Biochemist: What is the starting design, and how does it sit on the target?

The target, a bacterial winged helix-turn-helix transcriptional regulator: MSTKNREKVIRQFHRQAPLFSALGDPSRIDLLMKLSDGKLHSITELTEGTSVSRQAVTKHLRILEDASLIRGIRKGRESLFRIEPRSLDEAKYTLDEISRQWDQALSRLKAFVEE

The binder, an antibody Fv: VH: QVQLVQSGAEVKKPGSSVKVSCKASGYTSNFYVLHWVRQAPGQGLEWIGYIYLGGDIIEYNQKFKDKATITADESTNTAYMELSSLRSEDTAVYYCARLPSFAAYWGQGTLVTVSS VL: DIQMTQSPSTLSASVGDRVTITCSASSSVKYLHWYQQKPGKAPKLLIYTADNLASGVPARFSGSGSGTEFTLTISSLQPDDFATYYCHQDYSPPDTFGQGTKVEVK

Predicted structure:
Amino acid sequence: MSTKNREKVIRQFHRQAPLFSALGDPSRIDLLMKLSDGKLHSITELTEGTSVSRQAVTKHLRILEDASLIRGIRKGRESLFRIEPRSLDEAKYTLDEISRQWDQALSRLKAFVEE
Amino acid sequence: QVQLVQSGAEVKKPGSSVKVSCKASGYTSNFYVLHWVRQAPGQGLEWIGYIYLGGDIIEYNQKFKDKATITADESTNTAYMELSSLRSEDTAVYYCARLPSFAAYWGQGTLVTVSS
Amino acid sequence: DIQMTQSPSTLSASVGDRVTITCSASSSVKYLHWYQQKPGKAPKLLIYTADNLASGVPARFSGSGSGTEFTLTISSLQPDDFATYYCHQDYSPPDTFGQGTKVEVK
């Protein structure tokens, strides 16, 4: 792998740090799982069956939206939300590239140790 | 190495339909998002929509909602786009693409010519 | 829909010239990308997210801007750079492209 490609992957991973920070909360993961059907959901619907207040759910949704993991759509007075799969796809691709570089490093170490 | 390989050029009559394929090759995992983009002769690029293969999410540009149908077969890593009720203004090169913000891969394009 | 307007539509330039292309969005966007396209070929990514140089792209290409105004700069035009350039936003659906800027030999 070229040094320039490695630097691009690392820079992209740093740029994605807010996305990974947003994923680092169980309540936000639960909200993302509710949104995984790809349909529009209201804050009221997303709050149903949770132990947290509507205000807490709203705060979590803002964090997810700021990280581009979901998209908010205004319909009249109502705010609706849907998953944004393109950002998650980018994150998965970045993780796959980092994992591949790690596997290459481990393969080199294995070959060295097993001489 | 990731490649997107599209089906060959098509010549169609007005009123007919066409189905363009886009196969990912040289890769051991599925793409999660594949986009379709068209370019009419001498014109710019127009986004048609995408499919998220892992989650069965499809989003269309409203302009193409009644023209294009995007589908996929995860078992073959192949996305499809069917264009219906073809008209001469549908003549264009149709691209499939993986368009994440830092990495992009484009198919070679499929020329669809609609002539009477 | 976010309209992307490029300026100029056509640009005549000589090898060695500094070339600047602008892209104006009808509302603020976080994600703006630049592509190069040559006749008969698929677009090629040059710049992603306003100012990040894509892999394999020469350092003479650079991007800048935020919000609604973005620029692509070629610091010293080379023969390989005569092509059409497009900006692309993927921040707000639907994705939209600028109408293109053709850079041609003077």

Structural biologist: All structures and outcomes here are computed, not measured. Numbering runs sequentially along each chain; binder residues are marked heavy or light, and the rest are the target's.

The heavy chain covers the helical stretch from Pro85 to Thr94. Salt bridges join heavy Arg98 to Asp89, heavy Glu59 to Arg71 and Arg82, and light Asp95 to Arg86. The light chain also hydrogen-bonds to Asn5, Arg15 and Ser68.

Biochemist: Should heavy Ser101Gly + light Leu53Met bind worse than the starting design?

Structural biologist: No, it is predicted to bind about the same, so neither substitution stays. Glycine gives up the CDR-H3 serine's hydrogen bonds to Glu90, suggesting they contribute little. In CDR-L2, methionine only grazes Lys8, as leucine does.

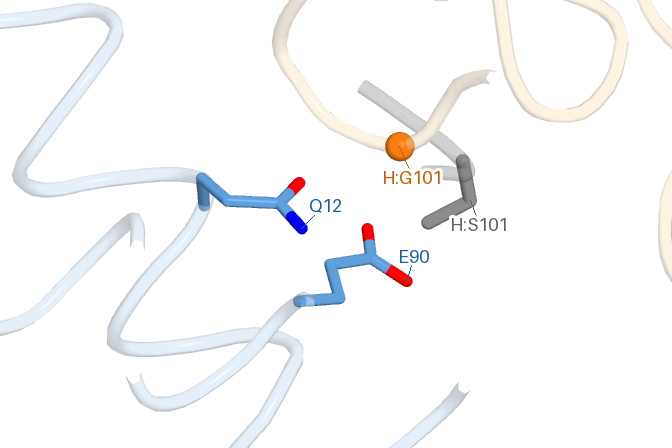
Heavy Ser101Gly near Gln12 and Glu90, with the old side chain gray, the new orange and target residues blue. In every panel, a dashed line is a polar contact in that particular model; a bond that most other predictions lack is treated as absent in the text.

Biochemist: How does affinity change with heavy Phe102Met + light Leu53Gln?

Structural biologist: Predicted affinity rises, and both carry forward. The flexible CDR-H3 methionine keeps the ring's contacts with Gln12 and Tyr93, leaves Thr94 and reaches Lys8 and Val9. Light Gln53 adds a backbone hydrogen bond with Lys8, though heavy Tyr50 loses its bond to Arg82. Either substitution could be responsible.

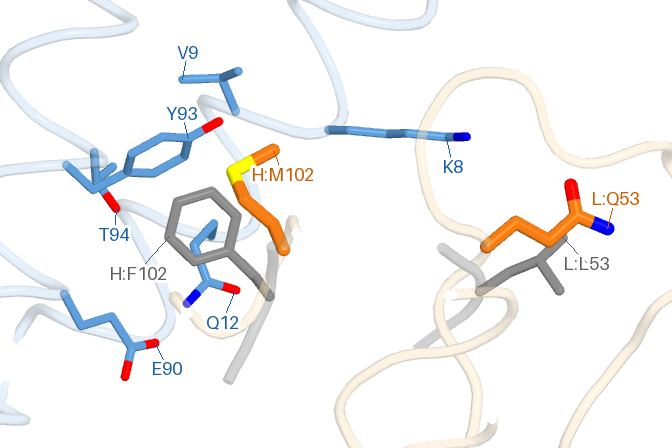
Heavy Phe102Met + light Leu53Gln among Lys8, Val9, Gln12 and Tyr93.

Biochemist: How does heavy Phe31Trp compare with the best design so far?

Structural biologist: It is modelled to bind about as tightly, and is set aside. This CDR-H1 phenylalanine rests against Lys92, while the larger tryptophan only brushes Lys92 and Asp89.

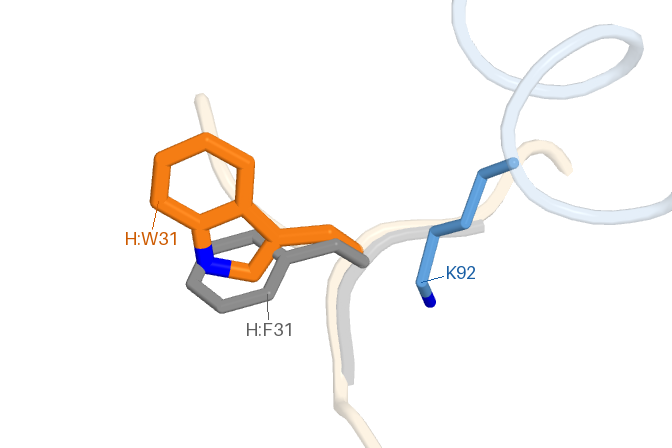
Heavy Phe31Trp beside Lys92.

Biochemist: Is heavy Ser101Arg better, worse or the same?

Structural biologist: Better in the prediction, so it is kept. Serine's hydrogen bond to Glu90 becomes a salt bridge. Pairing opposite charges apparently outweighs the nearby positive charge of Arg86.

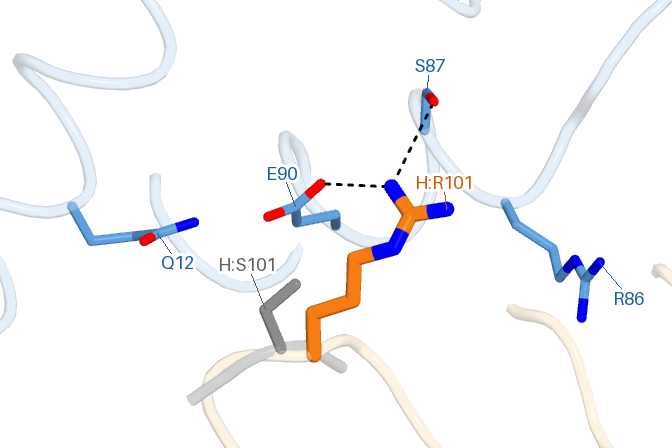
Heavy Ser101Arg with Arg86, Ser87 and Glu90.

Biochemist: How does heavy Pro100Arg alter the interaction?

Structural biologist: The predicted interaction is diminished, so proline stays. Both residues lie against Tyr93, and arginine adds a salt bridge to Asp89. But neighbouring heavy Arg101 loses its bridge to Glu90, and heavy Tyr105 leaves Tyr93, which probably costs more than the new pair provides.

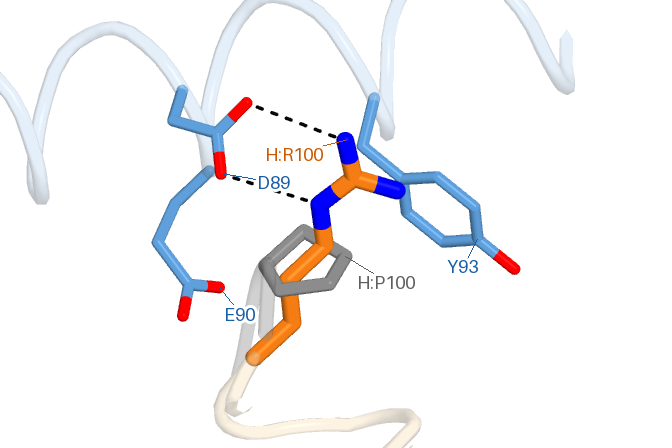
Heavy Pro100Arg with Asp89, Glu90 and Tyr93.

Biochemist: Should light Tyr31Asn + light Pro93Ser bind worse than the best design so far?

Structural biologist: Yes, it is expected to, and is dropped. CDR-L1 loses tyrosine's hydrogen bond to Ser68, and CDR-L3 loses proline's packing against Arg71. Neither small polar replacement finds a lasting contact.

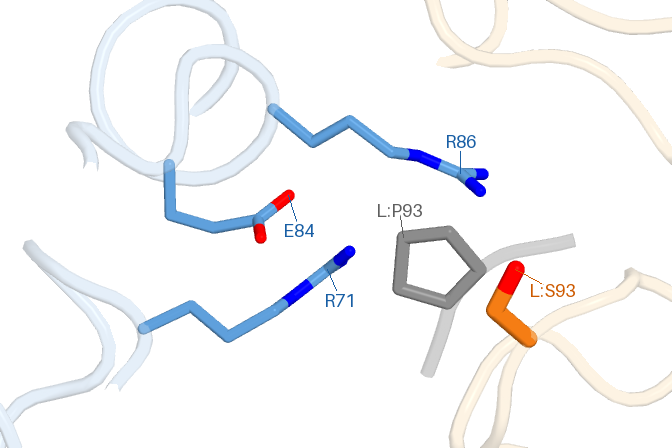
Light Pro93Ser near Arg71, Glu84 and Arg86.

Biochemist: What happens to affinity with heavy Arg101Ser + light Tyr48Leu + light Asn52His?

Structural biologist: Predicted affinity falls sharply, and none is retained. Histidine trades asparagine's hydrogen bond to Arg15 for one to the Lys8 backbone, and lies against Lys8, Arg11, Gln12 and Arg15. The framework leucine, like the tyrosine, makes only glancing contact. Serine surrenders the Glu90 salt bridge, a plausible cost, though this mutant cannot apportion blame.

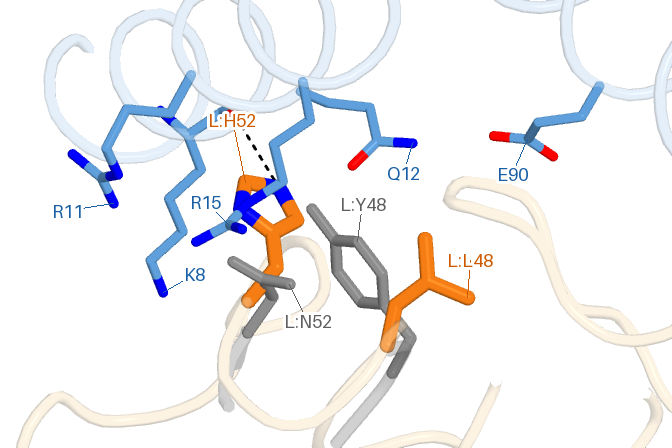
Light Asn52His + light Tyr48Leu beside Lys8, Arg11, Gln12 and Arg15.

Biochemist: How does heavy Phe31Met + heavy Val33Met + heavy Tyr52Trp bind by comparison?

Structural biologist: More tightly in the model, and all three carry forward. In CDR-H2, tryptophan extends tyrosine's Pro85 contact to Ile83 and Leu88, a hydrophobic patch that should suit a broad ring. Heavy Met33 keeps valine's packing against Pro85, Arg86 and Asp89 without its backbone hydrogen bond. Heavy Met31 leaves Lys92, while heavy Tyr32 settles against Lys92 and Asp89. The credit belongs to the set.

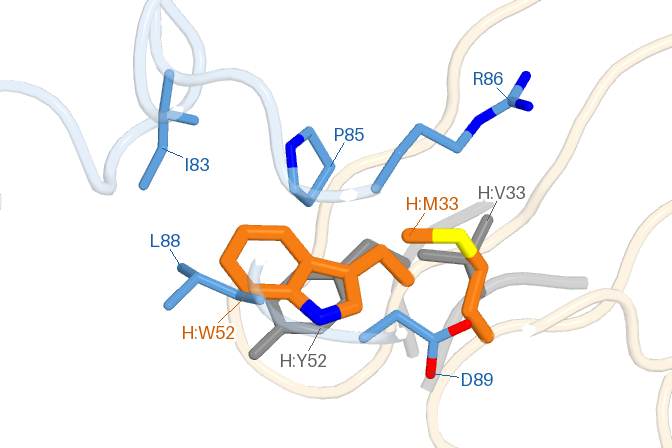
Heavy Val33Met + heavy Tyr52Trp with Ile83, Pro85, Arg86, Leu88 and Asp89.

Biochemist: Is heavy Asn30His + heavy Pro100Arg + light Ser55Glu better, worse or the same?

Structural biologist: Far worse by prediction, so it is discarded. Heavy position 30 makes no stable contact either way, and glutamate touches Asn5 without serine's hydrogen bond. Heavy Arg100 meets Glu90 as well as Tyr93, and again heavy Arg101 loses its salt bridge, suggesting that the adjacent arginines interfere.

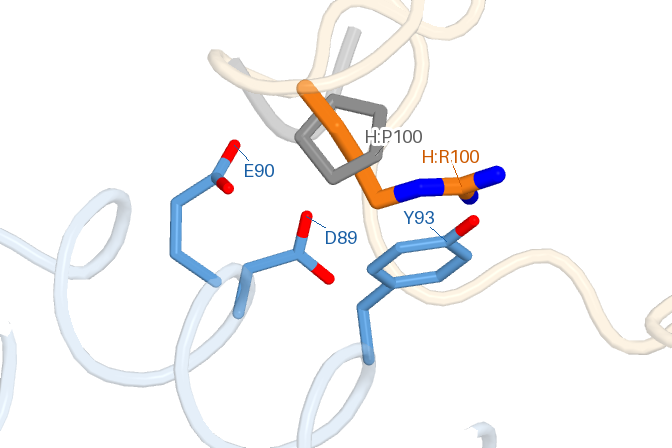
Heavy Pro100Arg beside Asp89, Glu90 and Tyr93.

Biochemist: What does heavy Tyr50Gly + heavy Arg101Leu + heavy Tyr105Phe do to the interaction?

Structural biologist: The computed interaction is greatly diminished, and nothing is kept. Glycine removes CDR-H2 packing against Pro85 and Arg86. Leucine touches Asp89 and Glu90 but cannot reproduce arginine's salt bridge or its hydrogen bond to Ser87. Phenylalanine still meets Tyr93 but lacks the bonding hydroxyl. The binder also shifts on the target.

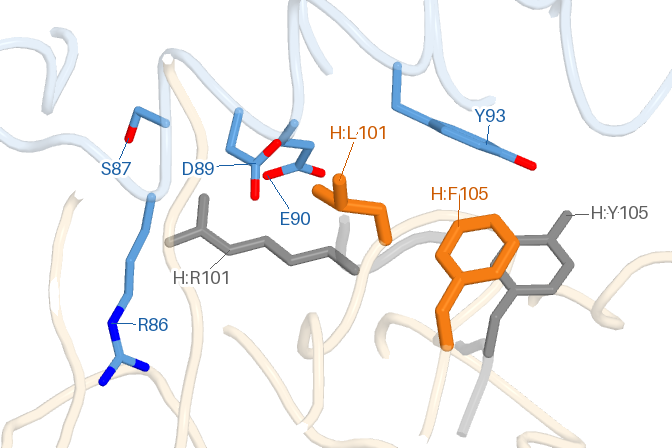
Heavy Arg101Leu + heavy Tyr105Phe with Ser87, Asp89, Glu90 and Tyr93.

Biochemist: Should heavy Tyr50Arg + light Asp95Glu bind worse?

Structural biologist: Yes, much worse in the model, so both are dropped. The binder moves, and arginine pairs with Glu97, near the target's like-charged Arg100, instead of covering Pro85 and Arg86. Glutamate preserves aspartate's charge in CDR-L3, yet the Arg86 salt bridge disappears.

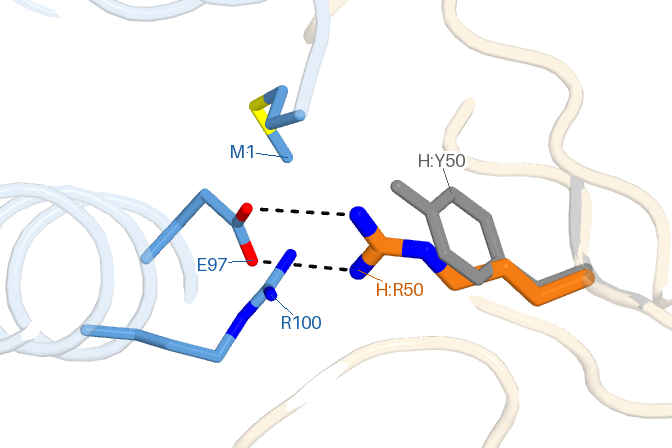
Heavy Tyr50Arg near target Glu97 and Arg100, with the old binder overlaid on the new pose.

Biochemist: How does affinity respond to light Pro93Leu?

Structural biologist: Predicted affinity holds about steady, and proline remains. Leucine abandons Arg71 and only skims Arg86, so proline's contact seems dispensable.

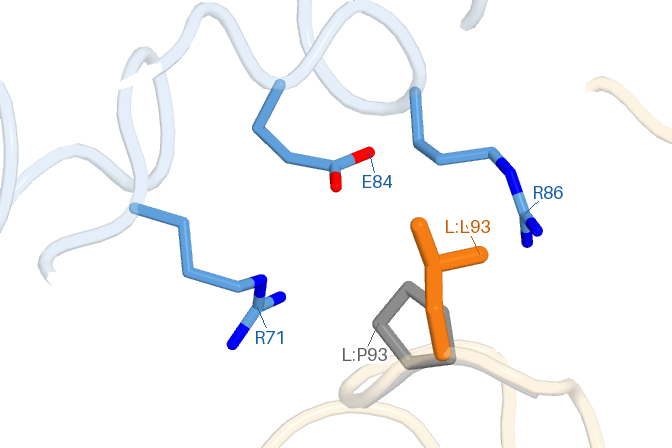
Light Pro93Leu near Arg71, Glu84 and Arg86.

Biochemist: How does heavy Tyr27Gln + light Asp95Trp compare with the best design so far?

Structural biologist: It is predicted to bind more weakly, and is set aside. Glutamine loses the CDR-H1 tyrosine's contact with target Arg100. Tryptophan lies against Arg86 but cannot pair with its charge as aspartate does. Either loss may matter.

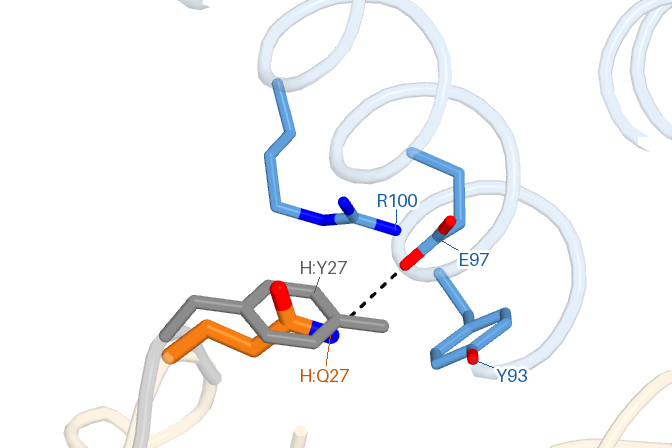
Heavy Tyr27Gln with target Tyr93, Glu97 and Arg100.

Biochemist: Is light Tyr48Ile better, worse or the same?

Structural biologist: Worse, as modelled, so tyrosine stays. In the best design so far, this framework residue hydrogen-bonds to Arg15. Isoleucine has no hydroxyl and hardly reaches Gln12. Some CDR-H1 packing is also lost, which may contribute.

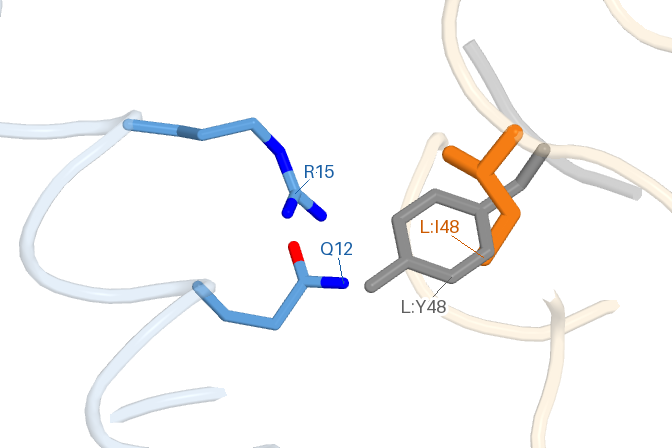
Light Tyr48Ile beside Gln12 and Arg15.

Biochemist: How does heavy Asn30Tyr + heavy Arg101Asn alter the interaction?

Structural biologist: The predicted interaction weakens, and neither is kept. Heavy position 30 still finds no partner. Heavy Asn101 touches Glu90 and makes a backbone hydrogen bond with it, but the missing salt bridge and Ser87 bond probably explain the decline.

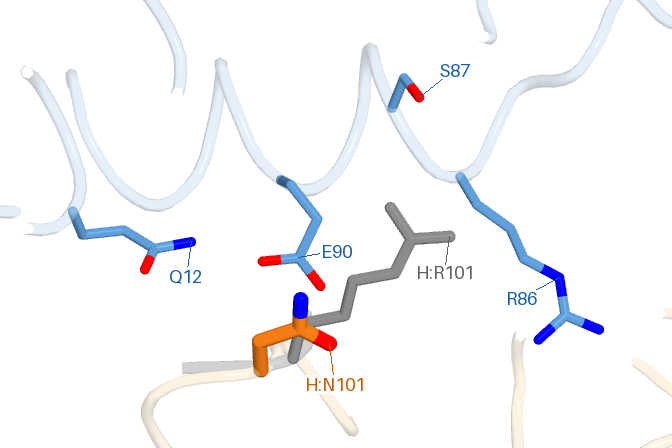
Heavy Arg101Asn with Arg86, Ser87 and Glu90.

Biochemist: Should heavy Arg101Tyr bind worse than the best design so far?

Structural biologist: Yes, predicted binding is far worse, so arginine stays. Tyrosine loses the hold on Ser87 and Glu90 and merely brushes Arg86, and the binder repositions. A rigid, neutral ring seems poorly suited here.

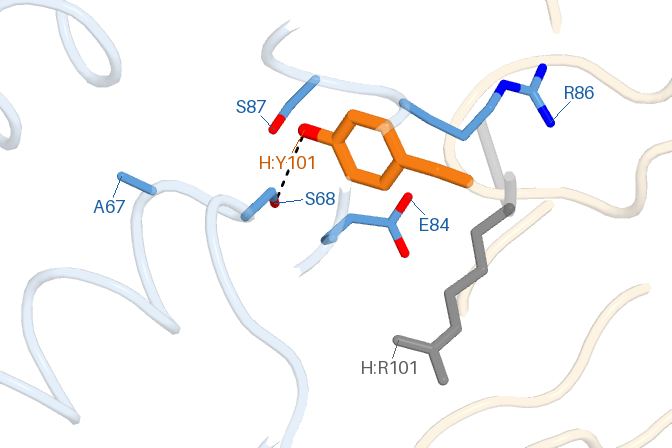
Heavy Arg101Tyr near Glu84, Arg86 and Ser87, with the old binder overlaid on the new pose.

Biochemist: Which design comes out best overall?

Structural biologist: The one carrying heavy Phe31Met + heavy Val33Met + heavy Tyr52Trp + heavy Ser101Arg + heavy Phe102Met + light Leu53Gln. It is predicted to bind far better than the start, with a confidently modelled interface.

Its sequence: VH: QVQLVQSGAEVKKPGSSVKVSCKASGYTSNMYMLHWVRQAPGQGLEWIGYIWLGGDIIEYNQKFKDKATITADESTNTAYMELSSLRSEDTAVYYCARLPRMAAYWGQGTLVTVSS VL: DIQMTQSPSTLSASVGDRVTITCSASSSVKYLHWYQQKPGKAPKLLIYTADNQASGVPARFSGSGSGTEFTLTISSLQPDDFATYYCHQDYSPPDTFGQGTKVEVK

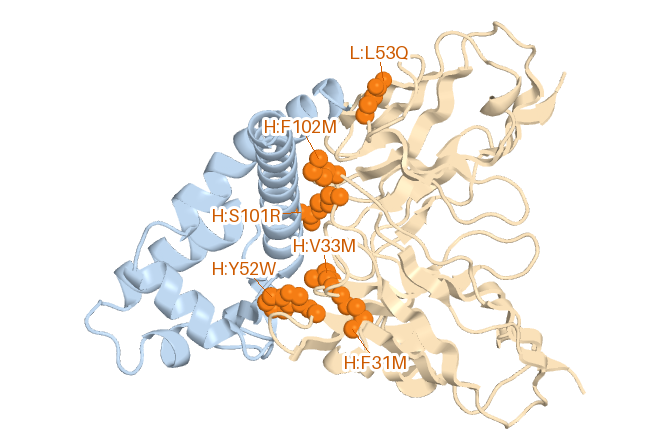
The final complex, with the target pale blue, the binder pale orange and side chains that differ from the start as orange spheres.

Biochemist: What does this target want from a binder?

Structural biologist: The predictions favor matched charges, most clearly arginine at heavy 101 facing Glu90. Alongside it, heavy Arg98 pairs with Asp89, heavy Glu59 with Arg71 and Arg82, and light Asp90 and light Asp95 with Arg86.

They also favor large hydrophobic side chains: heavy Met33, heavy Tyr50 and heavy Trp52 around Pro85, and heavy Met102 between Val9 and Tyr93, though that evidence comes from combined substitutions. At light 48, they prefer tyrosine reaching Arg15.

Heavy 31 and light 93 tolerate some change. The predictions disfavor a neutral residue at heavy 101, a second arginine at heavy 100, and combinations that remove heavy Tyr50 or light Asp95.